# Fitting a nanobody to a polar sheet on a DUF1934 protein

An exposed β-sheet poses a chemical problem for a binder: its polar groups are well hydrated, and covering them costs energy that new interactions must repay. The site considered here, on a DUF1934 domain-containing protein from *Bacillus*, consists mostly of strands, with arginines, lysines and threonines set among a few leucines and tyrosines.

The target sequence, possibly a single domain, is: MPPRQTEQIPVTIQIKTVIQQGDDTETYRLTAFGQYQQTATAAYLRYEEVMDGDVGNVKTTIKVSETETLILRNGAVKMRMVLRPGIEVSGTYHSPHGIMETVITAQEIDHSFNGQTNEGIINLTYDLNVQGTLAGTYHLEIKFKEEQI

The starting nanobody is: QVQLVESGGGSVQAGGSLRLSCAASGNISYFLIMGWFRQGPGKEREGVASILTDDGSAYYTDSVKGRFTISQDNAKNTIYLQMNSLKPEDTAMYFCAGSEDFWGAILKPSAYEYWGRGTQVTVSS

Structure prediction before any mutation:
């Protein structure tokens, strides 16, 4: 019997990123269009963004599973970010300007989806260290809802 | 770097069976998708089967449906291709492949970043 396929839902995505480092706080916002999909074991949010300047396009996949959240970015940059609450995970960030070592420690991961309205939210809180230096504590609020035609 | 090593190739007569193995040097959950590809004499590399590593969902090219089965063993960090009812047209170098992500074309070589060196399968009539 072939595996069951789940429907991909076209969504509008609004991402608010708050970065705290010491007394400094920076807030960034992004609106993107993408797809949301649930499988038996995970939820996926996929979107493409155009990076500022001449960096180019980046495809982003956020996979939320019971035990971890995976963020993959591929294109003009490459990054694999694994979030497990309370666990340090080493990684790399590849850009046209070089490769940097990262260490990420997740504090909080939340995901909810309302199947009646096809709306959802993903909240992520993690510390990011780059090249041995704390770059900040990141708070991501990712809201998405079914795109209306 | 995760490496992929194929084994299990060989020569068989038409109607026979072979099981290919692809061992990963690390955890196969590093890849969101893995697959088997093949390249026959004078042909381009083509997709045979793919598997999503988190739930085991499998996909096949039409010419192998019902004859080939892709599977995984996470404890051994290995995927398999069970090939039954082999035909001379299945003769090819078979490659294991993996990708950290996927966005659609799961039977196209361009979707995959990691490749093994291949194992030869020869099916005589």
């Amino acid at each position: 019997m072939p595996p069951r396929q789940t429907e991909q839902i076209p969504v509008t995505i609004q991402i608010k990123t708050v970065i705290q480092q010491g007394d400094d706080t920076e807030t960034y916002r992004l609106t993107a269009f993408g797809q949301y999909q649930q499988t038996a074991t995970a939820a996926y949010l996929r979107y493409e963004e155009v990076m500022d300047g001449d960096v180019g396009n980046v495809k982003t996949t956020i996979k939320v599973s019971e035990t971890e959240t995976l963020i993959l970015r591929n294109g003009a940059v490459k990054m694999r970010m694994v979030l497990r609450p309370g666990i340090e995970v080493s990684g790399t960030y590849h850009s046209p300007h070089g490769i940097m070592e990262t260490v990420i420690t997740a504090q909080e991961i939340d995901h909810s989806f309302n199947g009646q309205t096809n709306e959802g939210i993903i909240n992520l809180t993690y510390d990011l260290n780059v090249q041995g230096t704390l770059a900040g504590t990141y708070h991501l609020e990712i809201k998405f809802k079914e795109e209306q035609i | 770097q995760v490496q992929l090593v194929e084994s299990g190739g060989g020569s068989v007569q038409a109607g026979g069976s072979l099981r290919l193995s692809c061992a990963a040097s690390g955890n196969i959950s590093y890849f969101l998708i893995m697959g088997w590809f093949r390249q026959g004499p004078g042909k381009e590399r083509e997709g045979v089967a793919s598997i999503l590593t988190d739930d085991g969902s499998a996909y096949y090219t039409d010419s192998v449906k019902g004859r080939f089965t892709i599977s995984q063993d996470n404890a051994k960090n290995t995927i398999y291709l069970q090939m039954n009812s082999l035909k001379p047209e299945d003769t090819a170098m078979y490659f294991c492949a993996g990708s950290e992500d996927f966005w659609g074309a799961i039977l196209k070589p361009s979707a995959y970043e990691y490749w093994g060196r291949g194992t030869q399968v020869t099916v005589s009539s």

Numbering runs sequentially along each chain and follows no antibody scheme. All structures and effects on binding are computational judgements from a structure prediction model, not measurements. Each variant is compared with the parent sequence, the best design at that point.

## Tyr30 to Phe, Asp54 to Tyr and Tyr114 to Ala

Together, these edits are expected to reduce affinity. In the parent sequence, Tyr30 in CDR1 lies against target Arg80, while Tyr114 in CDR3 grazes target Lys78. Asp54 in CDR2 hydrogen-bonds to target Thr41 and Tyr44 and forms a salt bridge with Lys63. Losing that charge is a plausible cost, but the variant has no reliable pose and the edits cannot be separated.

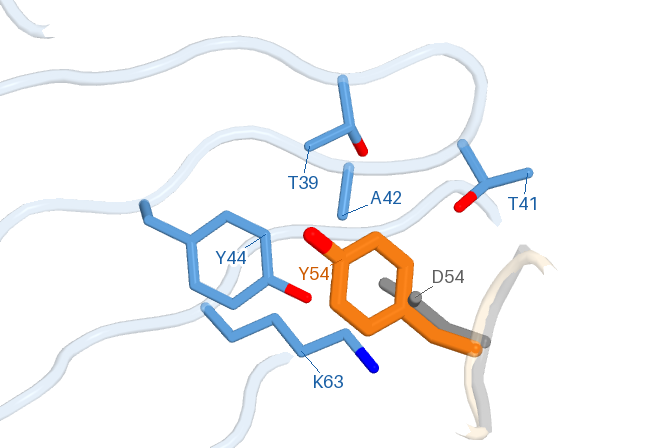
Asp54 to Tyr is overlaid on the parent pose near target Thr41, Tyr44 and Lys63, with the old side chain gray, the new one orange and target residues blue. Each close-up shows one of several predicted models, with close polar atoms joined by dashes; the text follows the consensus of the predictions, so the two can differ.

## Trp103 to Ser

This CDR3 edit is expected to reduce affinity greatly. Trp103 rests against target Arg46, Tyr47 and Lys59 and hydrogen-bonds to Thr61. Serine, which yields no dependable pose, is presumably too small to cover that surface.

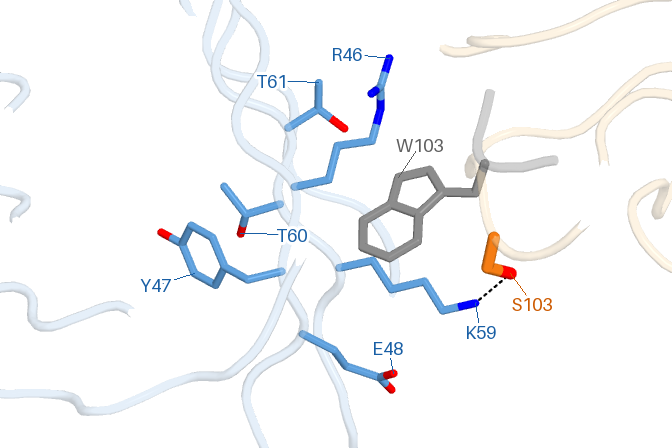
Trp103 to Ser is shown with target Arg46, Tyr47, Lys59 and Thr61.

## Leu32 to His, Asp54 to Val and Glu100 to Asp

Reduced affinity is expected from this combination. Binder Leu32 contacts target Leu72, while Asp54 and Glu100 pair with target Lys63 and Lys78, respectively. The edits make a hydrophobic contact more polar, remove one carboxylate and shorten another's reach. Any could contribute, and the variant's placement is uncertain.

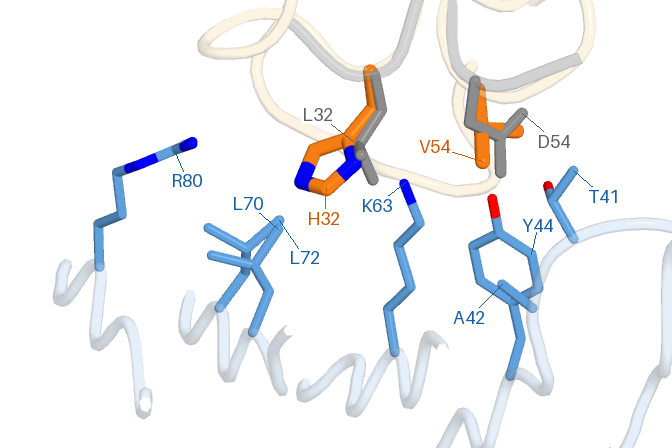
Asp54 to Val and Leu32 to His are overlaid on the parent pose near target Lys63 and Leu72.

## Ile28 to Val

Shortening this CDR1 side chain is expected to reduce affinity. Ile28 has no persistent target contact and the variant cannot be placed reliably, so contacts do not explain the result.

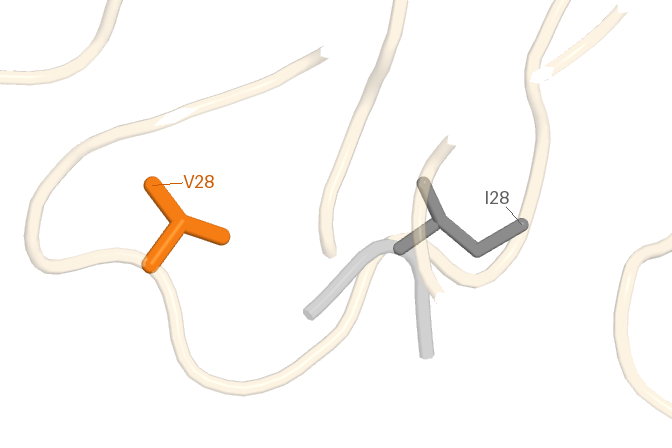
Ile28 to Val is overlaid on the parent pose, with no target residue close enough to draw.

## Ser57 to Arg

Arginine at this CDR2 position is expected to reduce affinity sharply. Ser57 makes no consistent contact, and the variant has no settled pose. Added bulk or positive charge may be unwelcome near this basic site.

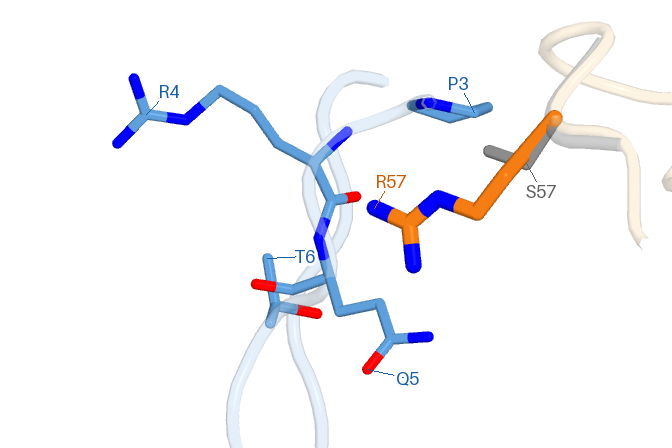
Ser57 to Arg is overlaid on the parent pose beside target Pro3 through Thr6.

## Leu32 to Asp

This CDR1 edit is expected to reduce affinity. Binder Leu32 meets target Leu72 in a hydrocarbon contact. Although no trustworthy pose emerges, a carboxylate would probably gain little there in return for shedding water.

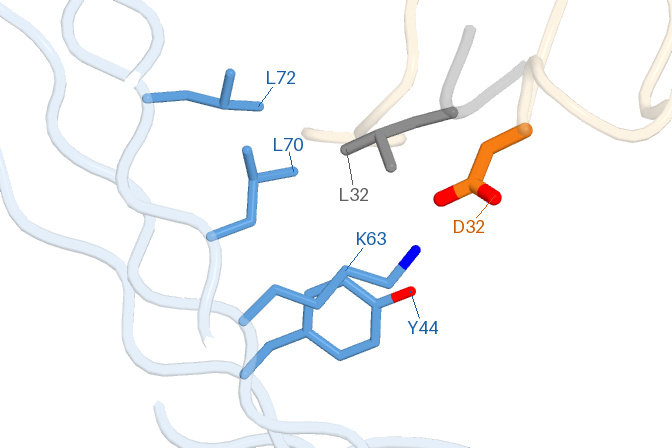
Leu32 to Asp is shown with target Lys63, Leu70 and Leu72.

## Tyr30 to Arg

Here the expectation is reduced affinity. Binder Tyr30 leans on target Arg80 and makes a backbone hydrogen bond to it. The new arginine's placement is unresolved, but repulsion between like charges is a reasonable inference.

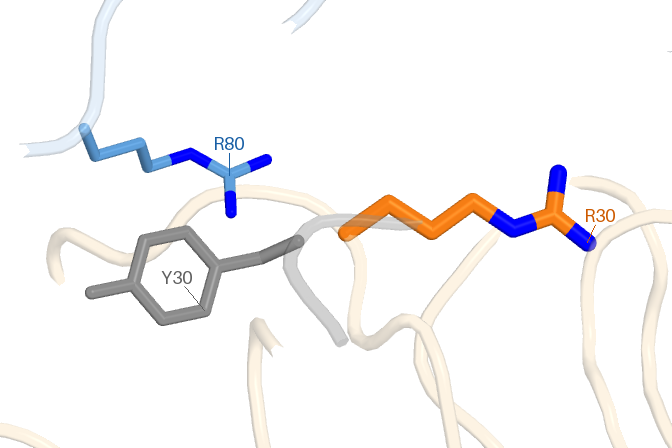
Tyr30 to Arg is overlaid on the parent pose beside target Arg80.

## Tyr30 to His, Ser99 to Gly and Phe102 to Trp

These edits are expected to enhance affinity greatly, and all three enter the parent sequence. In CDR3, Phe102 only brushes target Arg46, whereas Trp102 makes a backbone hydrogen bond to it and spreads over target Gln37, Thr39 and Tyr44. His30 stays against target Arg80 without the earlier hydrogen bond, and binder position 99 has no stable contact before or after. Binder Asp54 loses its hydrogen bond to target Tyr44.

The larger indole offers the most visible explanation, since it reaches surface that the phenyl ring misses. Glycine could also help the loop bend, however, and no single edit can take the credit.

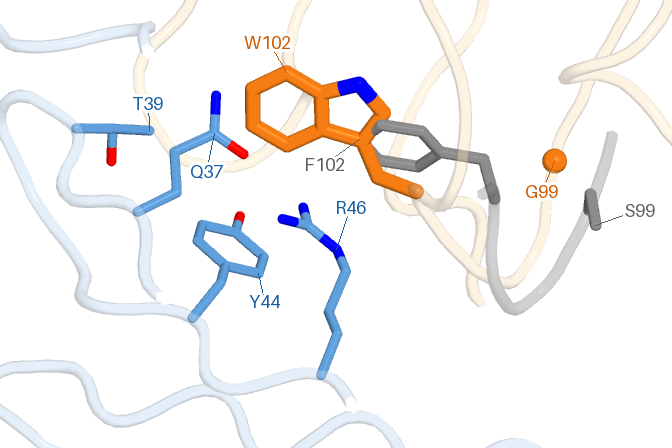
Phe102 to Trp and Ser99 to Gly are shown with target Gln37, Thr39, Tyr44 and Arg46.

## Asp55 to Tyr

A large reduction in affinity is expected from this CDR2 edit. Asp55 sits against Thr41 in a target loop. Tyrosine gives no reliable pose, perhaps because it crowds the loop as well as removing a negative charge.

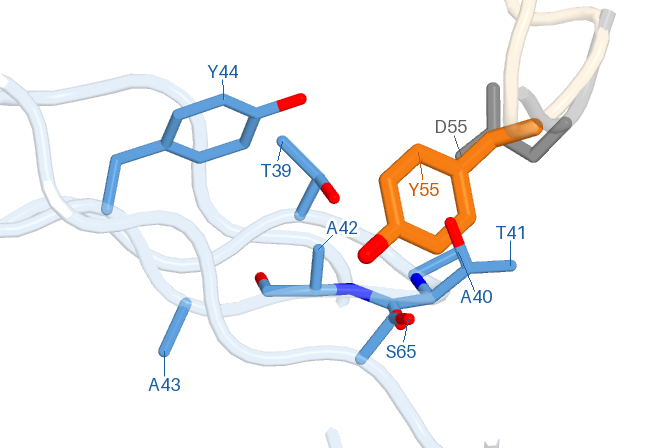
Asp55 to Tyr is overlaid on the parent pose near target Thr39 through Tyr44.

## Asp55 to Ser

Serine at the same position is also expected to reduce affinity. It only skims target Ala40 and Thr41. Binder Asp54 regains its hydrogen bond to target Tyr44, and binder Asp101 gains a salt bridge with target Arg46, yet these do not compensate. With both small and large replacements disfavored, aspartate's fit or charge probably matters.

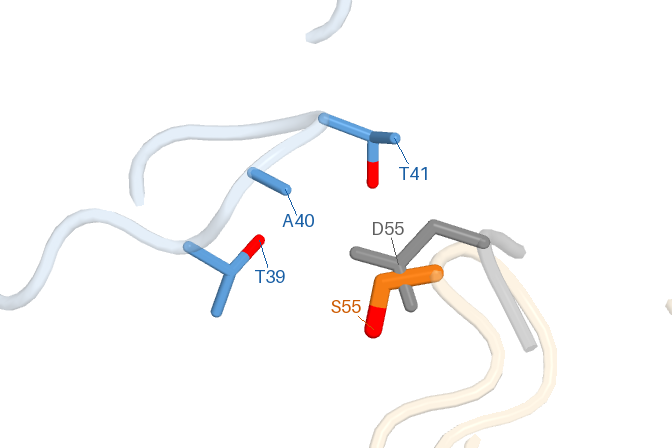
Asp55 to Ser is shown with target Thr39, Ala40 and Thr41.

## Trp102 to Glu

This edit is expected to reduce affinity substantially. Binder Trp102 covers target Gln37, Thr39 and Tyr44, while glutamate leaves the complex poorly defined. Broad ring contact appears more valuable here than a possible charge pair with target Arg46.

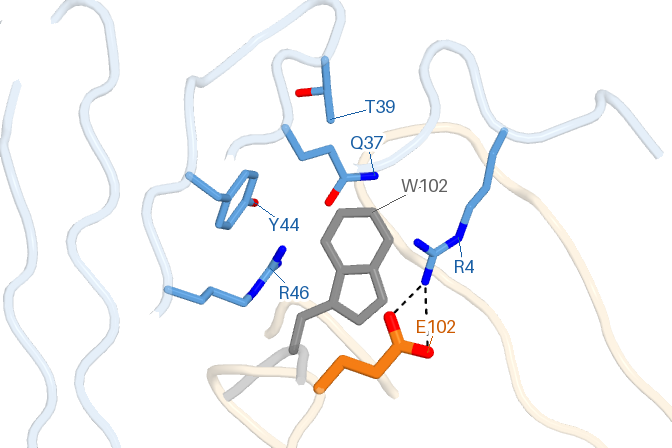
Trp102 to Glu is shown with target Gln37, Thr39, Tyr44 and Arg46.

## Tyr59 to Leu

Leucine at this CDR2 position is expected to reduce affinity greatly. Binder Tyr59 scarcely reaches target Thr6, and the variant has no dependable pose. So slight a contact does not explain the loss; the ring may instead support the nanobody's own structure.

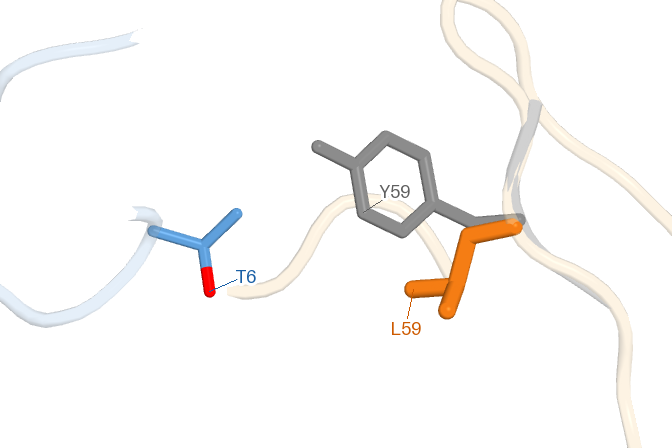
Tyr59 to Leu is overlaid on the parent pose beside target Thr6.

## Ser57 to Arg in the current parent sequence

Repeated in this background, the edit is again expected to reduce affinity. Unlike serine, Arg57 grazes target Thr6. Binder His30 and Asp54 regain hydrogen bonds to target Arg80 and Tyr44, and binder Asp101 pairs with target Arg46. These gains leave the unfavorable outcome unexplained.

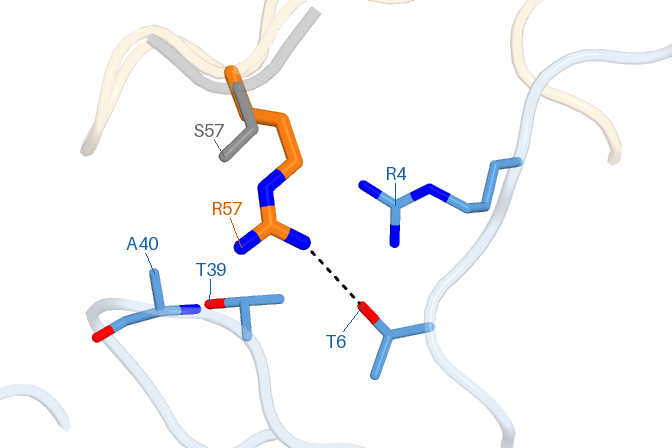
Ser57 to Arg is shown with target Arg4, Thr6, Thr39 and Ala40.

## Leu52 to Tyr

Enlarging this CDR2 residue is expected to reduce affinity severely. Leu52 lightly touches target Thr39, and the tyrosine variant cannot be positioned with confidence. The ring may be too large: a light contact need not mean spare room.

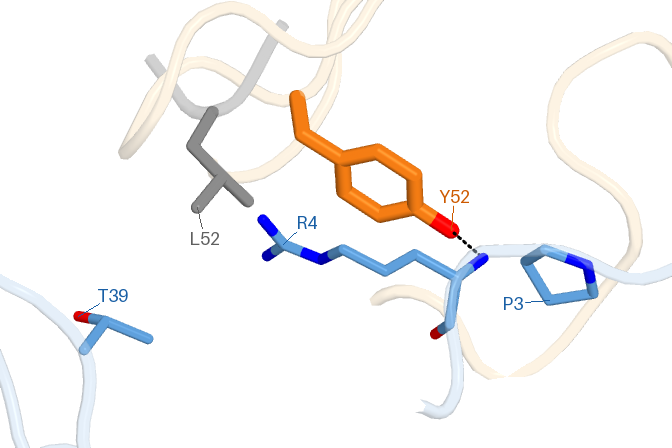
Leu52 to Tyr is shown with target Pro3, Arg4 and Thr39.

## Ser29 to Asp

This CDR1 edit is expected to enhance affinity and is carried forward. Neither residue contacts the target consistently. Elsewhere, binder Asp101 gains a salt bridge with target Arg46, while Trp102 loses contact with target Gln37. Added negative charge may complement the basic site at a distance. The salt bridge alone is a poor explanation, because it also appears in disfavored variants.

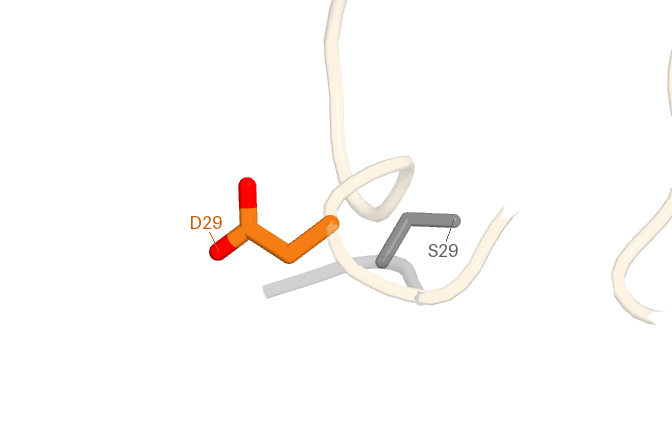
Ser29 to Asp is shown with no target residue close enough to draw.

## Asp101 to Tyr

Enhanced affinity is expected from this CDR3 edit, which joins the parent sequence. Asp101 pairs with target Arg46, hydrogen-bonds to Thr61 and lies against Thr61 and Leu72. Tyr101 gives up the salt bridge, makes a backbone hydrogen bond to target Thr61 and rests on Leu72 and Asn74.

Binder Trp102 also gains packing against target Gln37 and Thr39, while binder Leu32 loses contact with target Leu70 and Trp103 loses its hydrogen bond to target Thr61. Wider aromatic coverage seems to outweigh these losses, possibly because a ring is cheaper to desolvate than a carboxylate.

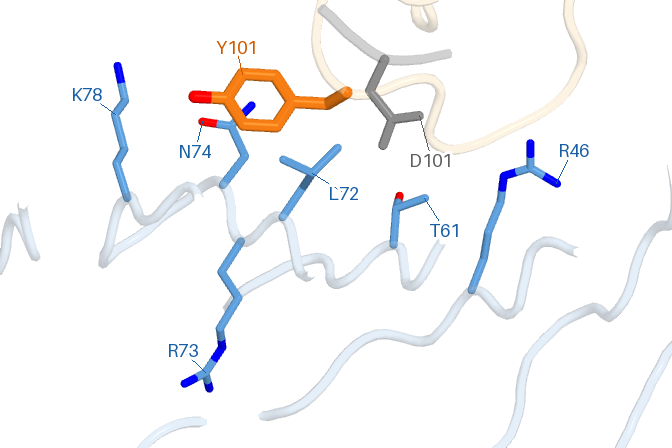
Asp101 to Tyr is shown with target Arg46, Thr61, Leu72 and Asn74.

## Trp103 to Gln

Glutamine here is expected to reduce affinity greatly. Binder Trp103 spans target Arg46, Tyr47, Glu48, Lys59 and Thr60, hydrogen-bonding to the backbones of Tyr47 and Thr60. Gln103 bonds instead to the target backbone at Lys59 and Leu72 but packs only against Lys59, and binder Trp102 loses its backbone hydrogen bond to target Arg46. As with serine, a smaller polar group apparently cannot replace the indole's surface.

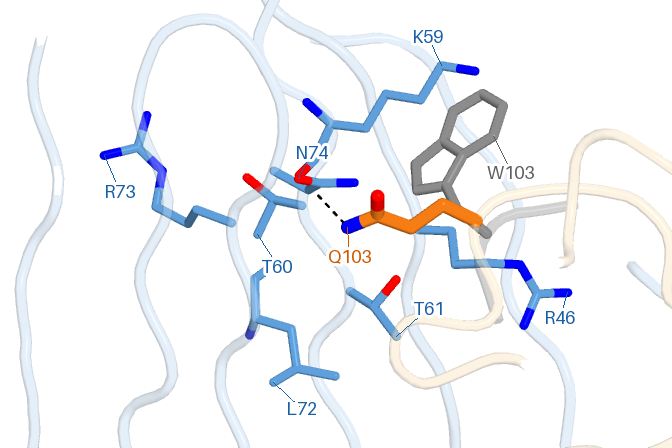
Trp103 to Gln is shown with target Arg46, Lys59, Thr60 and Leu72.

## The resulting design and the preferences of the site

The best design combines Ser29 to Asp, Tyr30 to His, Ser99 to Gly, Asp101 to Tyr and Phe102 to Trp. Its interface is modelled with confidence, and its expected affinity is far above that of the starting nanobody.

Its sequence is: QVQLVESGGGSVQAGGSLRLSCAASGNIDHFLIMGWFRQGPGKEREGVASILTDDGSAYYTDSVKGRFTISQDNAKNTIYLQMNSLKPEDTAMYFCAGGEYWWGAILKPSAYEYWGRGTQVTVSS

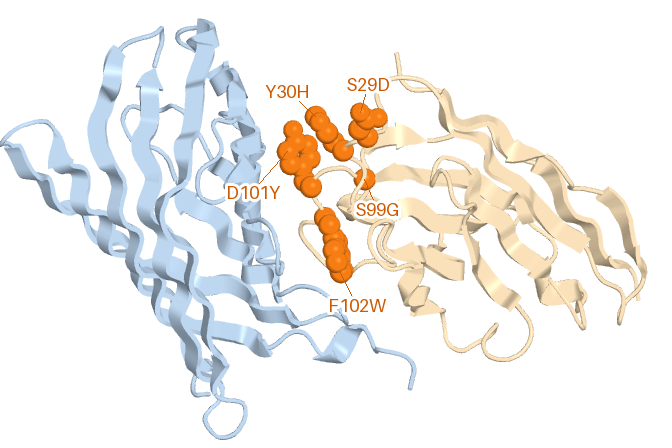
The final complex shows the target in pale blue and the binder in pale orange, with side chains that differ from the start as orange spheres.

The predictions favor an aromatic run in CDR3, despite the site's polarity. Tyr101 covers target Leu72 and Asn74, Trp102 covers the patch around target Tyr44, and Trp103 spans the target strands bearing Tyr47 and Thr60. Each combines packing with hydrogen bonding that involves backbone atoms.

Around this core, the favored design keeps Leu52 against target Thr39, Asp54 paired with target Lys63 and Asp55 against target Thr41. In CDR1, it places the His30 ring on target Arg80 and an acid at position 29.

The predictions argue against smaller polar replacements for either CDR3 tryptophan at the interface, arginine at binder positions 30 or 57, tyrosine at 52 or 55, serine at 55 and aspartate at 32. They also favor retaining binder Ile28 and Tyr59, although neither makes substantial contact with the target.